# Minibinder substitutions against a TfoX N-terminal domain protein

The target is a TfoX N-terminal domain-containing protein from Alphaproteobacteria, possibly a single domain of a larger protein.

Target sequence: MLDASFKDYVIDQLRDVGGAGARAMFGGFGIYKGGVMFGLIADDELYFKVDDSNRPDFEARKSKPFVYEGKGKPIAMSYWRVPDDVLEDTDQLRAWALKAHEVAFKKRTTPAAQPRRRFRATTRARR

The site spans several strands, their neighboring loops and part of a helix, mixing hydrophobic and charged side chains. The 75-residue binder has a long N-terminal loop followed by three helices.

Starting design: QDEYGPFPPDAEPMDDEDVGIIRAALQRARRRGSRRQRRLFLRALRRFYRENYDLLSPEIRRELEEVIAEAEAAL

Backbone model:
Amino acid sequence: MLDASFKDYVIDQLRDVGGAGARAMFGGFGIYKGGVMFGLIADDELYFKVDDSNRPDFEARKSKPFVYEGKGKPIAMSYWRVPDDVLEDTDQLRAWALKAHEVAFKKRTTPAAQPRRRFRATTRARR
Amino acid sequence: QDEYGPFPPDAEPMDDEDVGIIRAALQRARRRGSRRQRRLFLRALRRFYRENYDLLSPEIRRELEEVIAEAEAAL
Repeated sequence: MLDASFKDYVIDQLRDVGGAGARAMFGGFGIYKGGVMFGLIADDELYFKVDDSNRPDFEARKSKPFVYEGKGKPIAMSYWRVPDDVLEDTDQLRAWALKAHEVAFKKRTTPAAQPRRRFRATTRARR
Repeated sequence: QDEYGPFPPDAEPMDDEDVGIIRAALQRARRRGSRRQRRLFLRALRRFYRENYDLLSPEIRRELEEVIAEAEAAL
């Protein structure tokens, strides 16, 4: 767990998002709005939740996903580094944060991940 | 009081990516942490698993058990 100076800066930069907060978590901070985690801080870097709808914005800035070693190989998460210029511009940050929150909210409130529980038994695999 | 803990709200089930966040934290503790810090990580993870067991899917339980075993081996 690093000191809280960067986390405090990020939360201040997010003040116009409304209801954004940080909670200490294993090795960093989770960034939440309305009980939904849409970002994380690890090693003084900010990451936002990404899916197909916002990935092009991150790729255009040559951002990269957060990667960890899973079962002997690298695994990319759906959290991507927020570019420095976006972090430092509160209007851009707000836009990117609200989009990331929409992505995270949809994943948690959309029960599409359960339609196969009745009739597909073996490949209810990760999507 | 922290109603959310280090993970999503109690109304939302924990998923594979939530476990990934924990794995990433373990890997940082192994690479950069003291033995004391790794022990504290393990204690926190065991407490979380015990306290939330009934809220976890069987798949997530297996995943967290693997992470706990890795954390134990890293002491």

All structures and effects here come from structure prediction and may not reflect real binding. Substitutions are always in the binder, and each design is compared with its parent, the best design up to that point.

## G20P and A25S

The variant's predicted affinity is far lower than the parent's. In the parent's first helix, G20 lightly contacts target Y68 and M77, while A25 rests against target F26. The variant has no reliable pose. Proline may disrupt the helix, and serine may suit the aromatic neighbor poorly, but their effects cannot be separated.

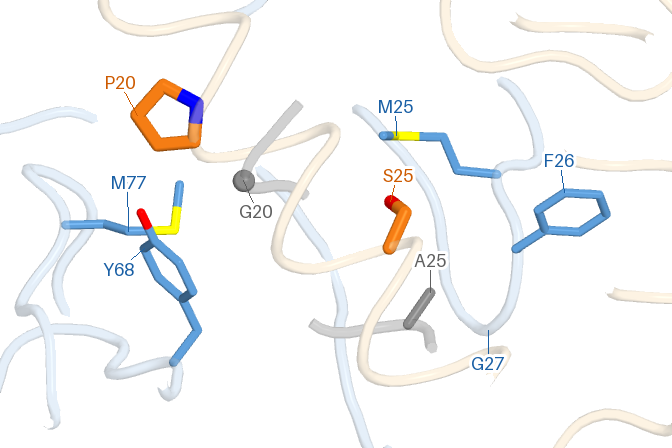
G20P and A25S near target F26, Y68 and M77, with old side chains gray, new ones orange and target residues blue. Only one of the repeated predictions is pictured each time, with dashes for its possible hydrogen bonds; the text goes by what most predictions agree on, which may be fewer bonds.

## D15L, G20A and A25I

These substitutions are expected to leave the binder holding the target much less tightly, and no dependable pose emerges. Leucine cannot make the salt bridge from loop residue D15 to target K107. The other two add bulk where the helix approaches the target, so lost charge pairing and crowding are both plausible causes.

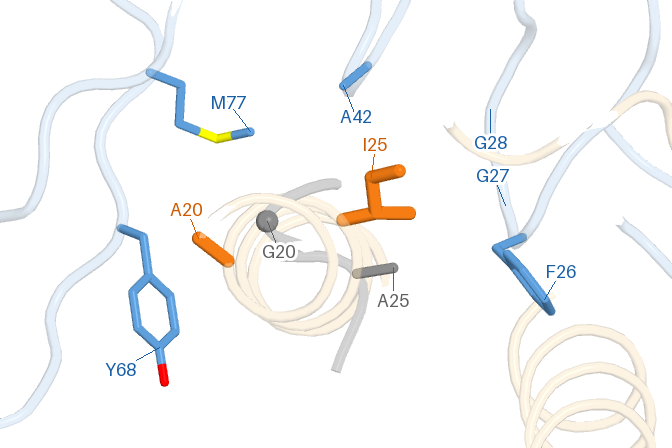
G20A and A25I with target F26, Y68 and M77.

## P9Y, P13Q and R32E

The predicted effect on binding is positive, and this design becomes the parent. In the loop, Y9 loses proline's light contact with target G35, and Q13 grazes target R108 as P13 did. In the first helix, R32E replaces a salt bridge to target D43 with a like-charge approach.

The pose shifts: binder R28 now pairs with D43, and binder E12 leaves R108. The new salt bridge may compensate for the old, but the contacts do not clearly explain the gain.

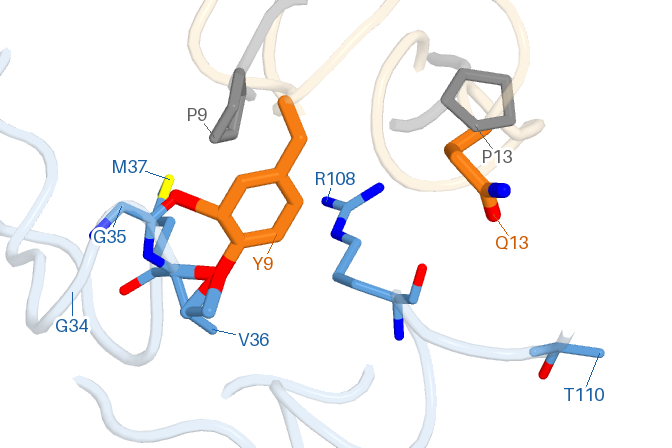
P9Y and P13Q near target G35 and R108.

## E32Y

In the modelled complex, E32Y is an affinity-neutral change, and the parent stays. Tyrosine removes the negative charge near target D43 but finds no lasting contact itself. The pose shifts, bringing binder Y4 against target L2. The apparent repulsion at position 32 therefore seems to cost little.

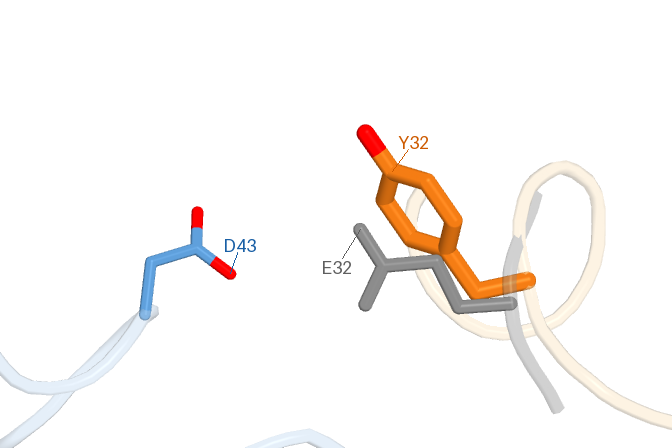
E32Y beside target D43.

## Y9P, Q13N and G20S

With these three, computed binding worsens. P9 brushes target Y32, where tyrosine had no stable partner. N13 trades light contact with target R108 for packing and a hydrogen bond to the backbone of target A112, and S20 settles against target Y68. The added contacts do not account for the decline, and the design is dropped.

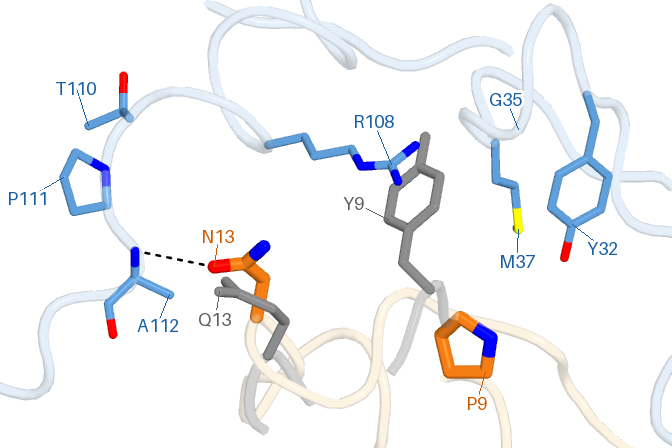
Y9P and Q13N near target Y32, R108 and A112.

## E17K

The E17K variant's predicted affinity falls far below the parent's. E17, early in the first helix, forms a salt bridge with target K49, lies against target M77 and S78, and hydrogen-bonds to both the side chain and backbone of S78. Lysine gives no credible pose, probably because it cannot accept those hydrogen bonds and brings positive charge toward K49.

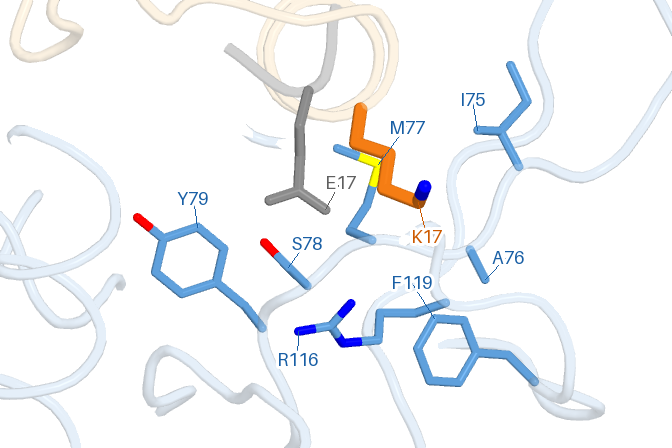
E17K with target M77, S78 and Y79.

## E17S and A25V

This pair probably leaves the binder much more weakly bound, with no reliable placement in the model. Serine lacks the charge and reach that glutamate uses to engage target K49 and S78. Valine adds a branched side chain where alanine meets target F26. Either could be responsible.

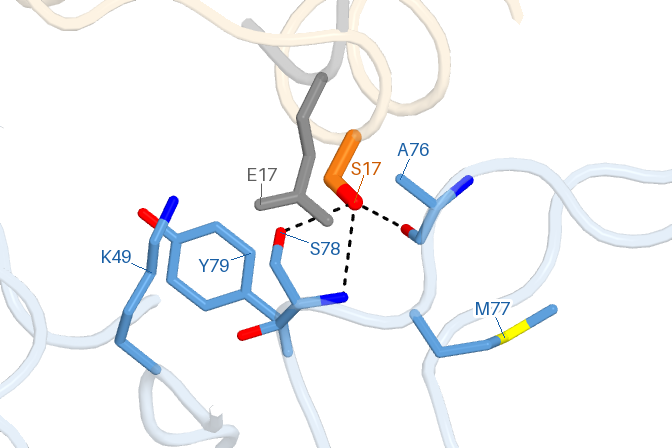
E17S with target K49, M77 and S78.

## Y4A and Y9V

The modelled effect on binding is favorable, and both are carried forward. A4 gives up tyrosine's faint contacts with target A24, M25 and F26, while V9 comes just within reach of target R108.

As the pose shifts, binder P6 gains packing against target M25 and a backbone-to-backbone hydrogen bond with F26. Binder E17 also meets target Y79. Removing the bulky rings may let the loop lie closer, though neither substitution is tested alone.

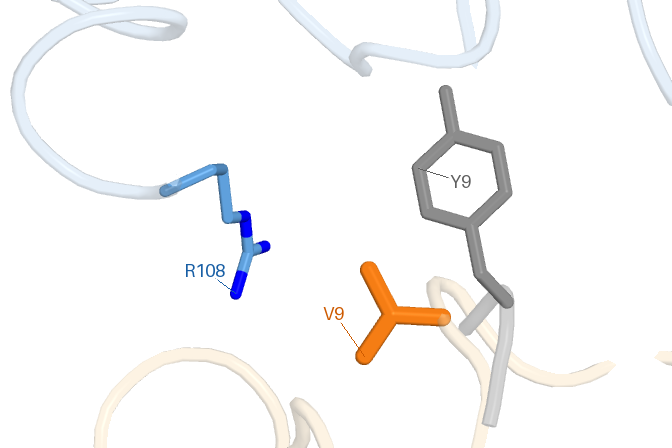
Y9V near target R108, with the old binder laid onto the new pose.

## D10N, E12S and S34I

Together these are predicted to reduce affinity sharply, and the complex cannot be placed with confidence. All three sit in loops. In the parent, D10 and S34 have no consistent target partner and E12 only skims target P115, so lost direct contacts do not explain the result.

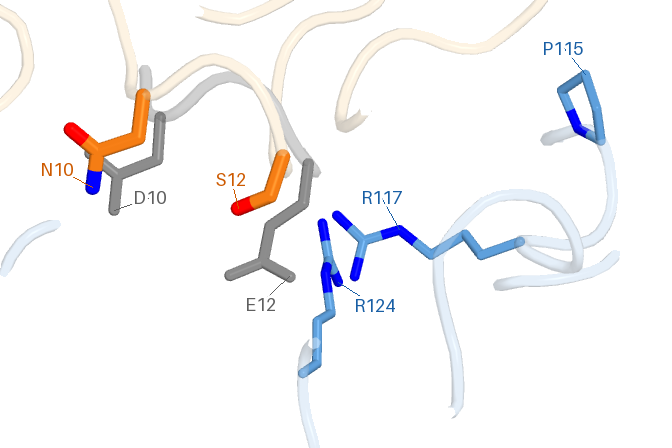
D10N and E12S near target P115, R117 and R124.

## P6G

With P6G, predicted binding holds, and the parent is retained. Glycine loses the proline ring's packing against target M25 and F26 but keeps the backbone hydrogen bond to F26. This suggests that the backbone matters more here than the side chain.

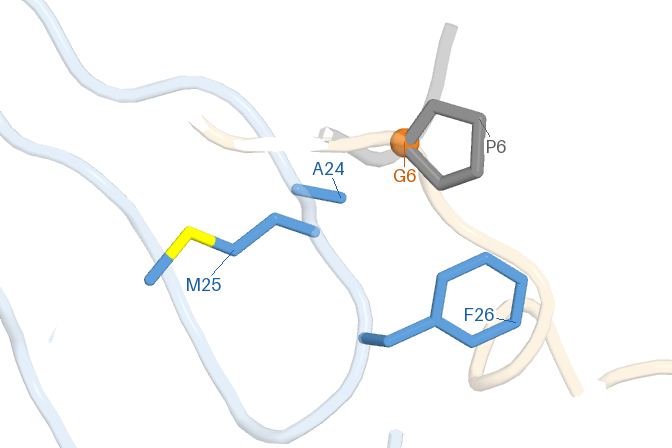
P6G with target A24, M25 and F26.

## D15E and Q27Y

This variant's affinity appears lower than the parent's in the prediction. D15 forms salt bridges with target K107 and R108, whereas the longer glutamate only grazes them. In the first helix, Y27 still rests against target E69 but loses glutamine's hydrogen bond to its backbone.

Binder I21 gains contact with target Y79, while binder P6 loses its hydrogen bond to target F26. The polar losses plausibly outweigh the new packing, and the design is set aside.

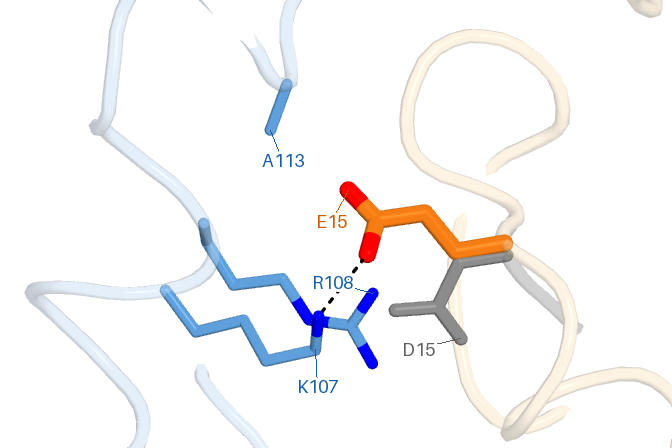
D15E with target K107 and R108.

## Q27K

Q27K is expected to leave the binder holding the target about as tightly, so it is not adopted. A salt bridge with target E69 replaces glutamine's packing and hydrogen bond there, and binder R31 pairs with target D43.

Meanwhile, binder P6 and A24 lose packing against target M25 and Y68 respectively, and binder R28 loses its hydrogen bond to the target G27 backbone. Gains and losses seem to cancel.

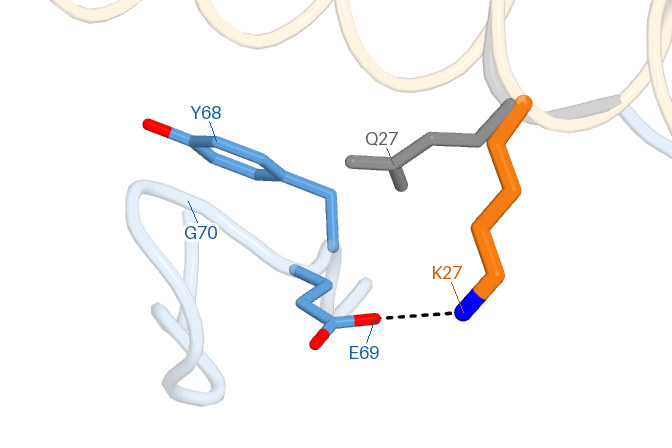
Q27K with target Y68, E69 and G70.

## E12F and G20W

The computed effect on binding is negative, and the parent stays. F12 loses glutamate's slight contact with target P115. W20 spreads across target Y68, I75 and M77, and binder Q27 also reaches Y68.

However, binder I21 loses target M25 and M77, and the hydrogen bond from binder P6 to target F26 disappears. The large ring may gain its contacts by displacing the rest of the helix, although E12F could contribute.

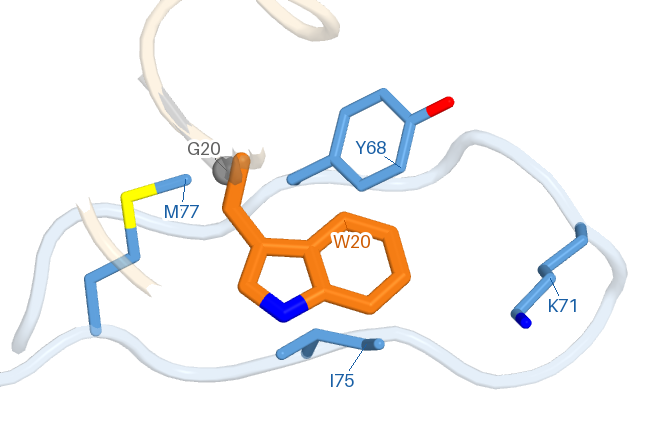
G20W with target Y68, I75 and M77.

## E17K and G20V

In the model, this is a strongly affinity-reducing combination with no trustworthy pose. Lysine again removes the glutamate that engages target K49, S78 and their neighbors, while valine adds bulk near target Y68 and M77. E17K alone gave a similar result in an earlier parent, so little can be inferred about valine.

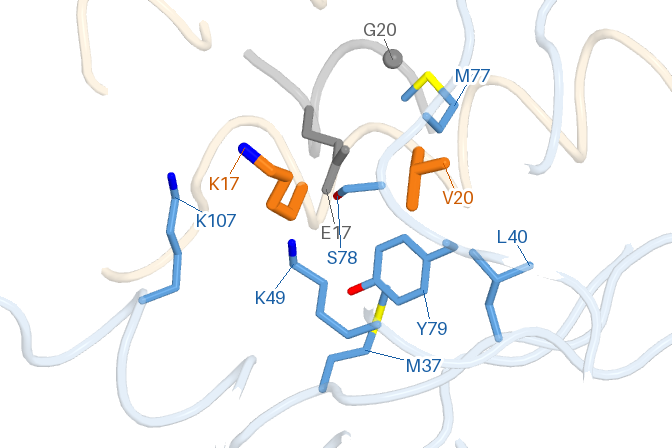
E17K and G20V with target K49, M77 and S78.

## A4I

With A4I, predicted binding worsens, and alanine is kept. Isoleucine makes glancing contact with target M25, where alanine had no regular partner, but binder P6 loses its backbone hydrogen bond to target F26. That bond was also absent with tyrosine at position 4, suggesting that bulk here hinders the loop's approach.

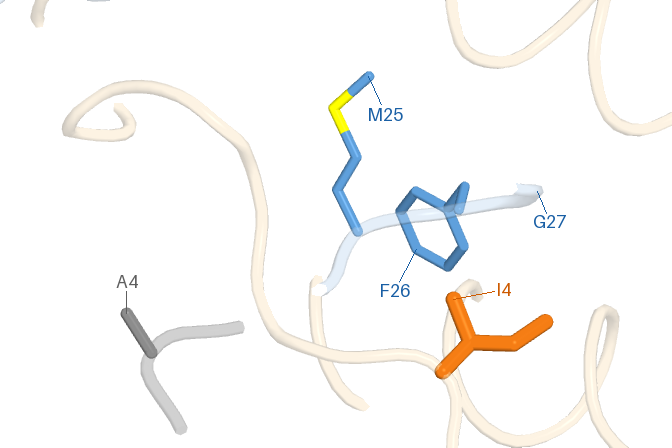
A4I near target M25, F26 and G27, with the old binder laid onto the new pose.

## D10N and E12S

This variant's predicted affinity exceeds the parent's, and it becomes the new parent. Neither new side chain holds a target contact, and the slight touch on target P115 is gone. The backbones of binder G5, F7 and P8 now hydrogen-bond to target R23, although binder P6 leaves target M25. Removing the two acids may favor a different loop conformation.

The same pair fared far worse in the same parent when joined by S34I, which implicates the isoleucine. S34 lies between the first two helices and may stabilize that turn.

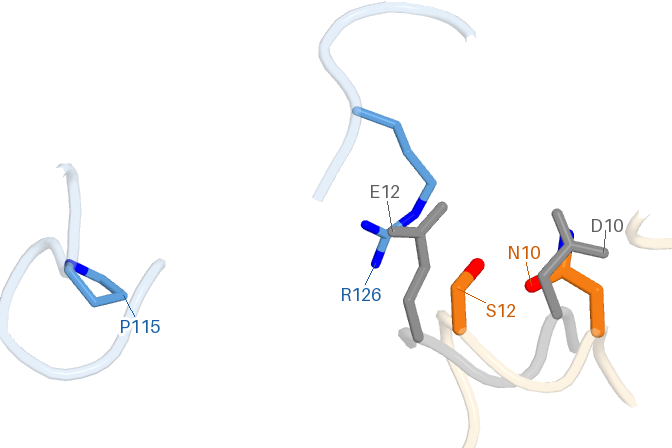
D10N and E12S near target P115 and R126.

## D16S

D16S probably leaves the binder more tightly bound in the model, and it is kept. Neither residue has a lasting target contact, so the contacts offer no explanation. Serine may ease repulsion among binder D15, E17 and D18 at the start of the first helix.

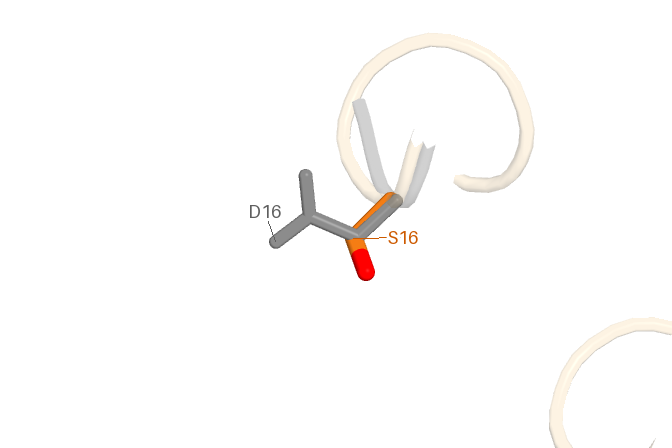
D16S, with no target residue close enough to be drawn.

## The resulting design

The best design overall carries Y4A, P9V, D10N, E12S, P13Q, D16S and R32E. It is predicted to bind far better than the starting design, with a confidently modelled interface.

Final design: QDEAGPFPVNASQMDSEDVGIIRAALQRARREGSRRQRRLFLRALRRFYRENYDLLSPEIRRELEEVIAEAEAAL

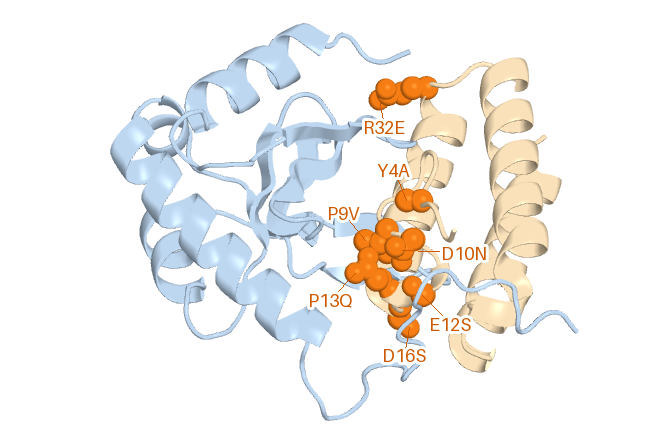
The final complex, with the target pale blue, the binder pale orange and side chains that differ from the start as orange spheres.

## What the predictions favor

The predictions favor acids facing the target's basic residues. Binder E17 has the clearest support, engaging target K49 and S78, while D15 and D18 pair with target R108. Binder R28 and E66 form salt bridges with target D43 and K71. Position 27 accepts glutamine or lysine beside target E69.

The hydrophobic contacts persist from the start, and most are not tested individually. Binder I21 meets target M25, L40, M77 and Y79, binder A24 meets target F66 and Y68, and binder F7, A25, F41 and A44 gather around target F26.

The N-terminal loop appears to contribute through backbone hydrogen bonds to target R23, Y32, F26 and R108. The model prefers a small residue at binder position 4, and neutral polar residues at 10 and 12 (tested together) and at 16.

Changes to avoid are charge reversal at binder position 17, bulk at 4 and isoleucine at 34. Binder G20 and A25 are also best left alone: every design replacing either has weaker predicted binding, though always alongside other substitutions.